# Designing a minibinder for a PPOX class probable F420-dependent enzyme

The target is a PPOX class probable F420-dependent enzyme from Actinomycetes.

Target sequence: MTEYGPGQGPGPKPIGEDDLSRLLGEQQFGVLATTRKSGHPHVSTVIYTWDPDERVVRISTTADRAKVKQLRRDPRAALHASGAGHLSFAVAEGAAELSGVSEEPGDATGRELLAMTPGFDDPADERAFLEQMVKDRRLVIRLRVARLYGTVLAD

Starting binder: MSEIEKLIERVQERIAEVKEEIKNGKDDEITRKYLTGLESMAIILLAVKDSEDKEQIEKAVRLVENAFENATPENAPRKAPIAAFQVL

The two are predicted to dock like this:
Amino acid sequence: MTEYGPGQGPGPKPIGEDDLSRLLGEQQFGVLATTRKSGHPHVSTVIYTWDPDERVVRISTTADRAKVKQLRRDPRAALHASGAGHLSFAVAEGAAELSGVSEEPGDATGRELLAMTPGFDDPADERAFLEQMVKDRRLVIRLRVARLYGTVLAD
Amino acid sequence: MSEIEKLIERVQERIAEVKEEIKNGKDDEITRKYLTGLESMAIILLAVKDSEDKEQIEKAVRLVENAFENATPENAPRKAPIAAFQVL
């Protein structure tokens, strides 16, 4: 594990903020916590991507999901992702933005969704994916991460 | 048993087989990534099995079954997330 020297690093937190970011980038599934209209917590399983440079978690969802309605009202959210064996975890806490709904194949939202995938070798499969995004009324939740915390266990 | 429950059971059985292979010495990166892909398929199904959205359940069964039936150690890590992006 790399230790920070004097005058380095992001401040007082568990060793390895870079390790937390790496953990988050290595996982594909997490639990998104949002707030119901009543104020009661809501959690849901999501697939996501992590952009460590922009500090954004992107989540694919459809416009009709409860989490979308909740985030339109209250953008506060957190994503929890566990590492292998459940000995490590990362939490990305922040405020969510919502893209527009994909309305035409290959529009900006559709391209953002496509960029979250491993991609397609066959252009026909890529086109079918983009068409499905429109049919499903898909959008991207962009969680702007203000706080990243958790525990990454070293050897 | 519902269609999604039957598919969950099939995927879980395959996961158990691969875990046994790893335990018996086939513990390499390719095999572990295959396992991760299979586990991702189970996560998708378990996440939606009690959904009130019947179309989501039907899509999950269709897309995950296709991914599962065509999965190899080389492609499972790619197929599972693509299915998830269309289901969840």

All structures and binding outcomes here are computed by a model, not measured in a laboratory.

## The fourth helix and the charged patch

Round 1 tries D53P/Q56L/I82E/Q86F on the binder. D53 forms a salt bridge with the target's R65, which Q56 grazes. I82 rests on target F120, and Q86 meets target F129 and R138. The variant scores far below the start. F86 reaches target Q132 and M133, but P53 and E82 hold no steady contact. Losing an ion pair and a hydrophobic contact together may explain the drop.

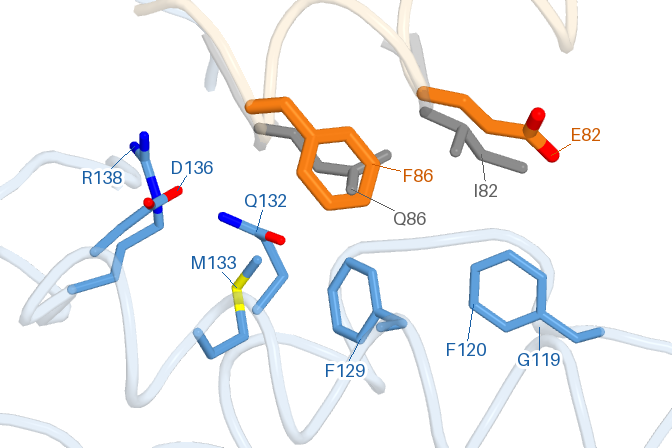
Q86F and I82E near target F120, F129, Q132 and M133, with old side chains gray, new ones orange and target residues blue. The close-ups each come from a single predicted structure, whose polar contacts are dashed; a bond that most other predictions lack is treated as absent in the text.

Round 2 makes R78I/I82M/F85I/V87D. R78 lies on target P118 and hydrogen-bonds to the G119 backbone, while I82 covers target F120. F85 nestles among target I47, S60, M116 and T117, and V87 brushes target R138. The model finds binding far less likely and cannot place the binder reliably, so no single cause emerges.

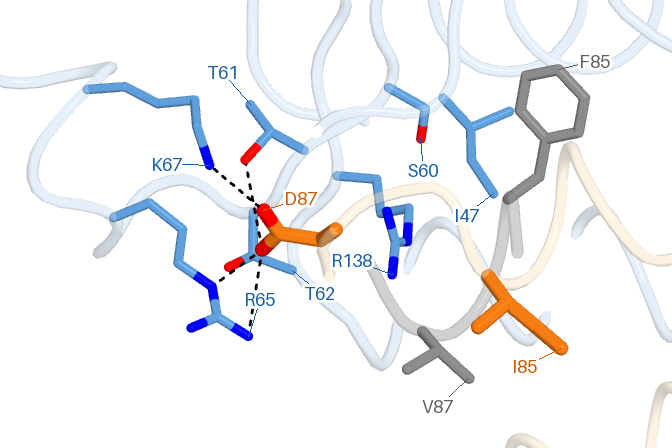
F85I and V87D near target I47, S60 and R138.

Round 3 applies R78H/I82V to the residues facing target P118, G119 and F120. It is predicted to be deleterious. H78 keeps the backbone hydrogen bond and V82 still touches F120, but binder Q86 leaves target F129. The shorter side chains may fit this loop less snugly.

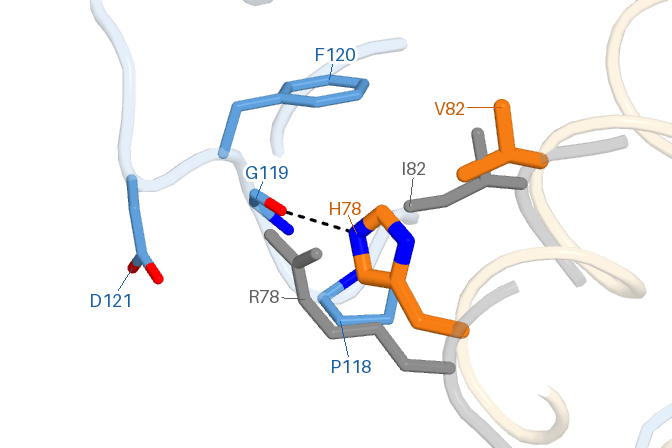
R78H and I82V beside target P118, G119 and F120.

Round 4 brings S40T/K59E. S40 sits against target F29, and K59 pairs with target D136 near the like-charged R138. The result scores far below the running best, still the starting design. T40 stays on F29. E59 gains salt bridges to target R65 and R138 but now faces the negative D136, and binder R78 loses its hydrogen bond. The new ion pairs apparently fail to compensate.

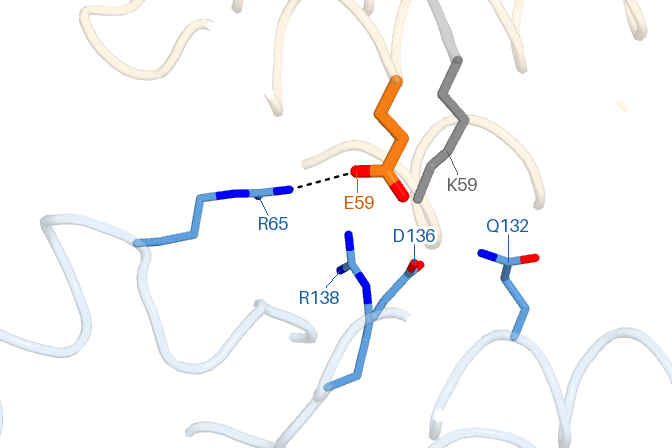
K59E among target R65, D136 and R138.

## F29 and the neighboring strands

Round 5 tests S40I/A84Y. Both original residues touch target F29, and A84 also meets target I47. By the model, this variant is much less likely to bind. No dependable pose emerges, though crowding is plausible, since both replacements add bulk against the same ring.

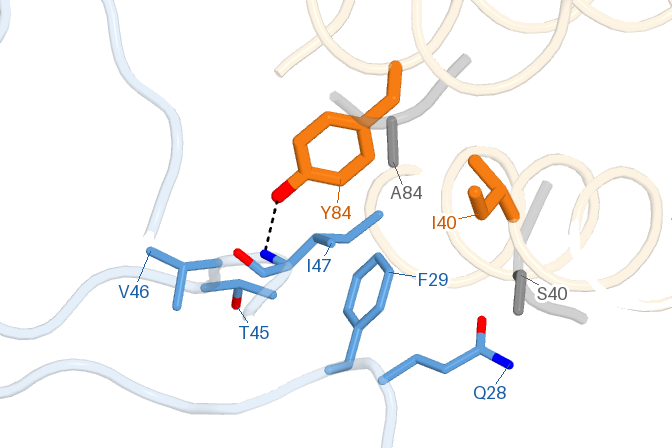
A84Y and S40I around target F29 and I47.

In round 6, I82E/L88I changes the residue on target F120 and the terminal leucine, which contacts target F29, V46 and R138. The predicted effect is strongly deleterious, and the binder's placement is uncertain. A charge at 82 probably suits the aromatic surface poorly, but L88I could also contribute.

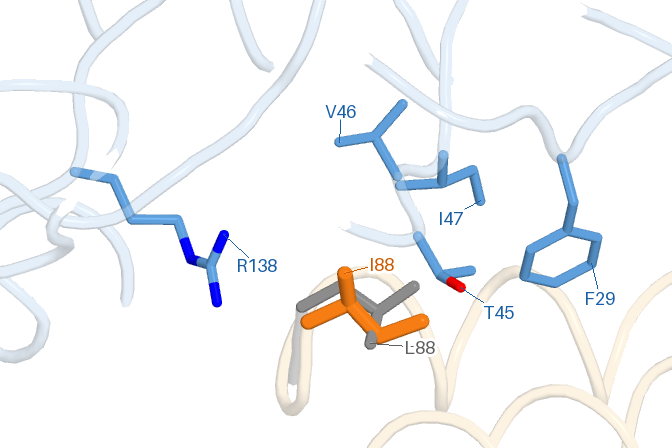
L88I near target F29, V46 and R138.

Round 7 combines P81F/F85A/Q86N/L88F. P81 leans on target Q28, F85 occupies the site around target I47 and M116, Q86 touches target F129, and L88 lies on target F29 and V46. The design scores far below the running best, without a reliable pose. Alanine would leave most of the F85 site empty, which is one possible cause.

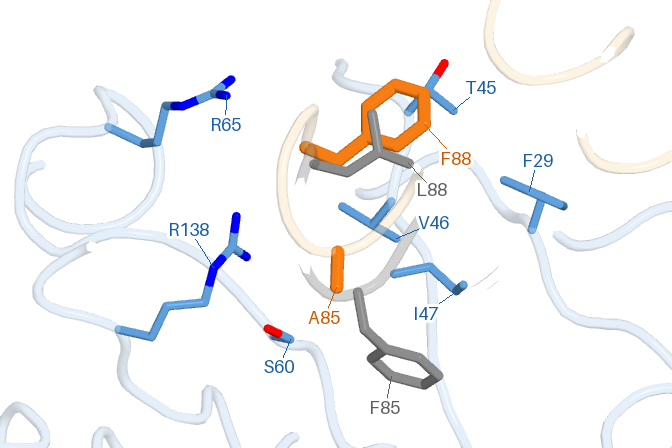
L88F and F85A near target F29, V46, I47 and S60.

Round 8 introduces E9I/F85H. E9 has no steady contact with the target, while F85 packs against target I47, S60, M116 and T117. The model rates this design more likely to bind, and it becomes the running best. H85 keeps those neighbors, adds target F129 and hydrogen-bonds to S60 through its side chain. A polar ring seems suited to a hydrophobic site containing a serine. I9 stays off the interface, though an indirect contribution is possible.

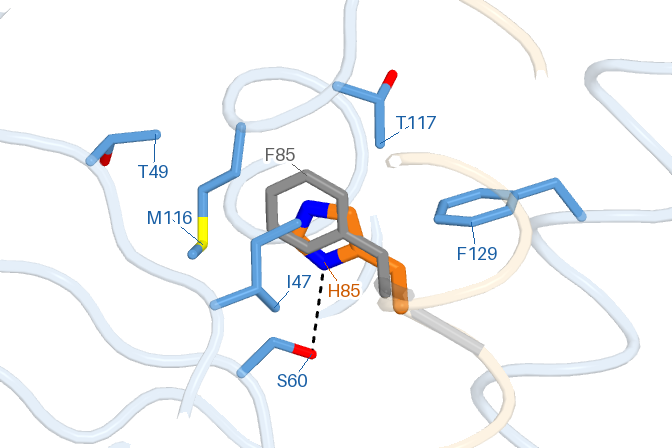
F85H among target I47, S60, M116, T117 and F129.

Round 9 makes A47S/R78Y/A84L/L88D. The binder's A47 touches target T45, R78 holds the target loop at P118 and G119, and A84 and L88 share target F29. The set is predicted to be highly deleterious, and the model settles on no trustworthy pose. Bulk at 84 and charge at 88 are both plausible culprits.

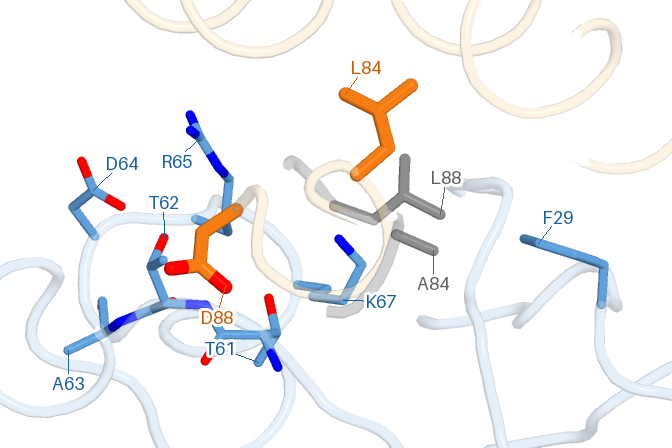
L88D and A84L, laid onto the earlier design's pose, with target F29, T62 and R65.

Round 10 pairs Q56M/A84S. Q56 only skims target R65, whereas A84 sits against target F29 and I47. The variant scores far below the running best, and its pose is unresolved. Serine is small, so if 84 is responsible, polarity may matter there as well as size.

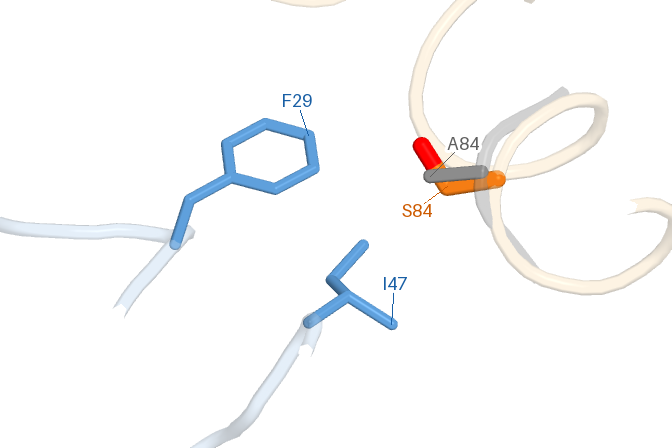
A84S beside target F29 and I47.

## Between Q28 and P118

Round 11 tries Q56R/P81M/H85N/V87A. Q56 and V87 graze target R65 and R138 respectively, P81 now rests on target P118, and H85 bonds to target S60. Binding is less likely, by the model. M81 spreads onto target Q28, F29 and I47, but R56 puts positive charge beside R65, and N85 loses target M116, F129 and the side-chain bond to S60. Repulsion or reduced packing could outweigh the methionine's reach.

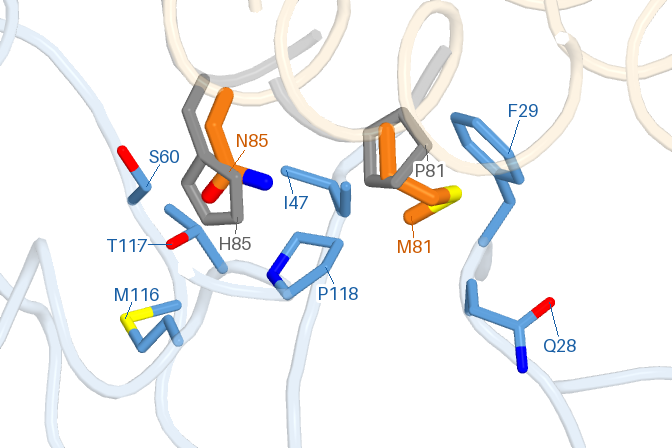
H85N and P81M near target Q28, F29, I47, S60 and P118.

Round 12 applies I43T/E52D/N75E/P81N. I43 contacts target F29 and P81 contacts target P118, while E52 and N75 have no steady partner. The combination is predicted to be beneficial, and all of it carries forward in the new running best. T43 stays on F29, and N81 stays on P118 while hydrogen-bonding to target Q28. Binder S40 also bonds to Q28. Satisfying that amide is a plausible reason, although no replacement is tested alone.

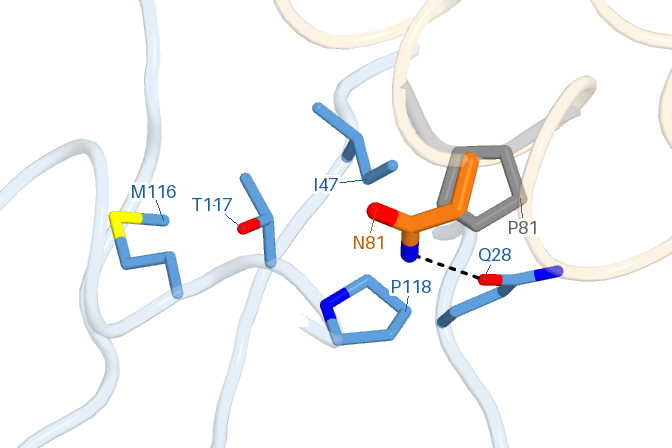
P81N between target Q28 and P118.

Round 13 tests I44T/Q56M/I82L/L88M. I44 and L88 lie on target F29, Q56 brushes target R65, and I82 spans target F120 and F129. This scores far below the running best. L82 and M88 find additional neighbors, but T44 nearly leaves F29. The binder also loses the S40 bond to target Q28 and the D53 salt bridge. Weaker anchoring around F29 may be part of the cost.

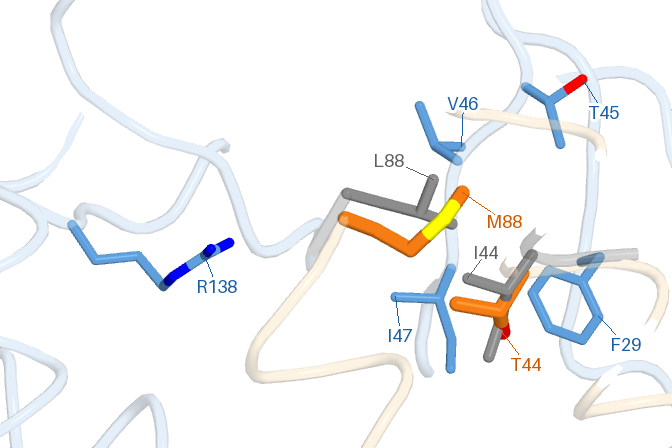
L88M and I44T around target F29, T45, V46 and I47.

## R138 and its surroundings

Round 14 makes K59R/Q86L. K59 pairs with target D136, and Q86 bonds to target R138 through its backbone. The predicted effect is neutral, so the running best stands. R59 keeps the salt bridge, and L86 keeps the backbone bond while adding target F129 and Q132. Those gains may be offset by lost hydrogen bonds from binder S40 and H85.

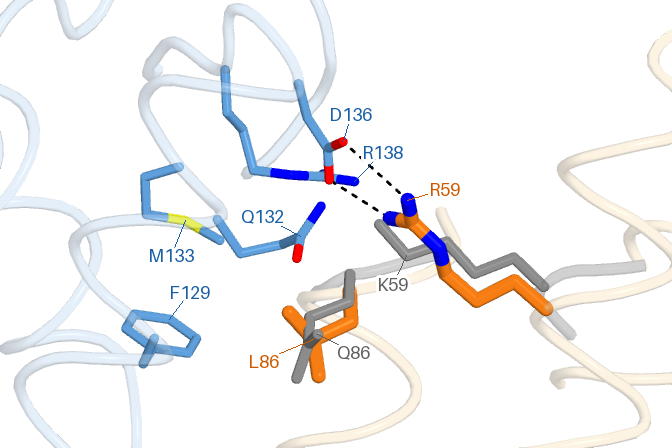
Q86L and K59R near target F129, Q132, D136 and R138.

Round 15 brings H85Y/L88Q. H85 hydrogen-bonds to target S60, and L88 covers target F29 and V46. The model makes this design far less likely to bind. Y85 loses the side-chain bond and target F129, while Q88 leaves F29 and bonds to the target backbone at I47 and S60. Tyrosine may be too large, or glutamine a poor substitute for hydrophobic packing.

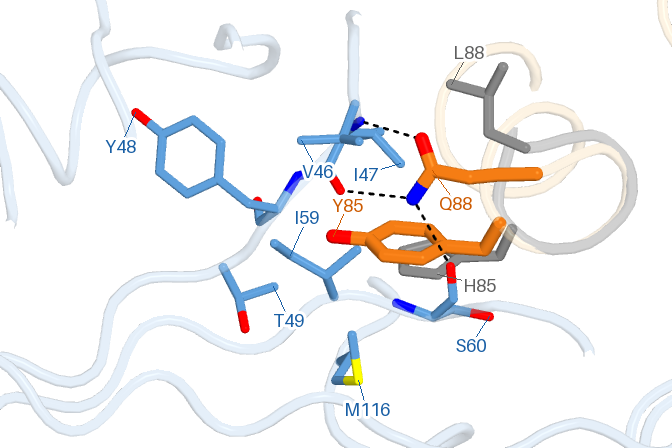
H85Y and L88Q near target V46, I47, S60 and M116.

In round 16, K59E/L88M replaces the partner of target D136 and the leucine on target F29 and V46. It scores below the running best. M88 keeps both contacts and adds target T45, but E59 turns attraction to D136 into likely repulsion, echoing round 4. Binder S40 and H85 also lose their side-chain bonds to target Q28 and S60.

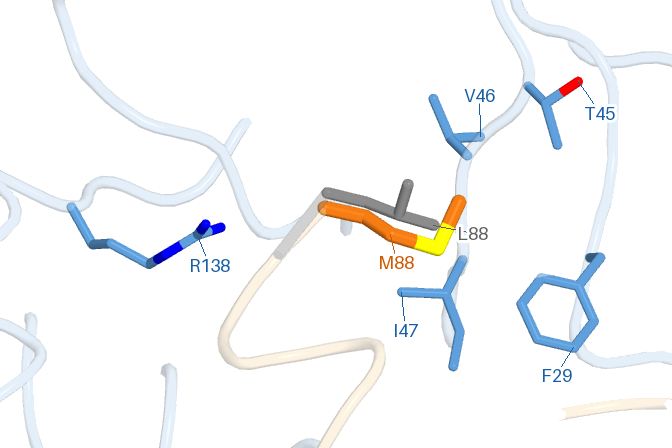
L88M against target F29, T45 and V46.

Round 17 tries E65G/R78K. The binder's E65 has no steady target contact, and R78 meets target P118 and G119. The variant scores level with the running best and is not kept. K78 reproduces both contacts, suggesting that another long, positive side chain can do the job.

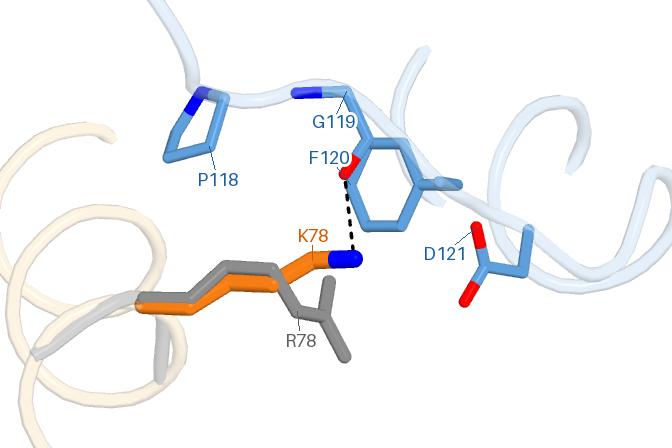
R78K beside target P118 and G119.

Round 18 tests H85N/Q86M. H85 fills the site by target S60, M116 and F129, and the Q86 backbone bonds to target R138. The pair is predicted to be neutral and is set aside. N85 makes fewer contacts, but M86 picks up target F129 and Q132, perhaps compensating. H85N therefore need not be the source of the drop in round 11.

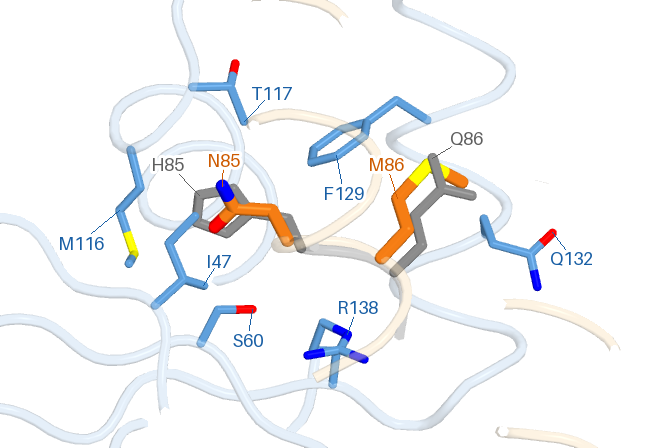
H85N and Q86M near target I47, S60, F129, Q132 and R138.

## What this target wants

The best design comes from round 12 and carries E9I/I43T/E52D/N75E/P81N/F85H. It scores far above the start, with a confidently predicted interface.

Final binder: MSEIEKLIIRVQERIAEVKEEIKNGKDDEITRKYLTGLESMATILLAVKDSDDKEQIEKAVRLVENAFENATPEEAPRKANIAAHQVL

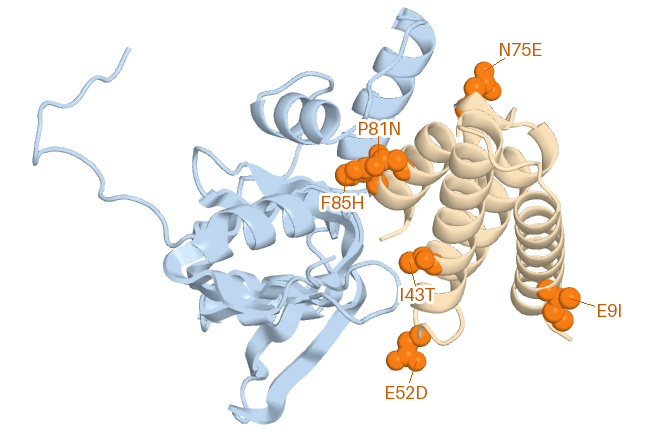
The final complex, with the target pale blue, the binder pale orange and side chains that differ from the start as orange spheres.

Because replacements come in groups, each preference is an inference. The predictions favor surrounding target F29 with the binder's S40, T43, I44, A84 and L88, with A47 on target T45. Along the fourth helix, they favor a hydrogen-bonding asparagine at 81 for target Q28, isoleucine at 82 for F120, and histidine at 85 for the mixed site around I47, S60 and M116. Arginine or lysine at 78 suits the target's P118 and G119. Position 86 tolerates leucine or methionine, probably because its bond to target R138 uses the backbone.

On the charged patch, the predictions favor aspartate at binder 53 for target R65 and a positive residue at 59 for target D136. They disfavor negative charge at 59 or 82, and every variant that replaces A84 or L88 scores lower. Extra contacts alone are a poor guide, especially when they come at the expense of packing on F29 or an existing salt bridge.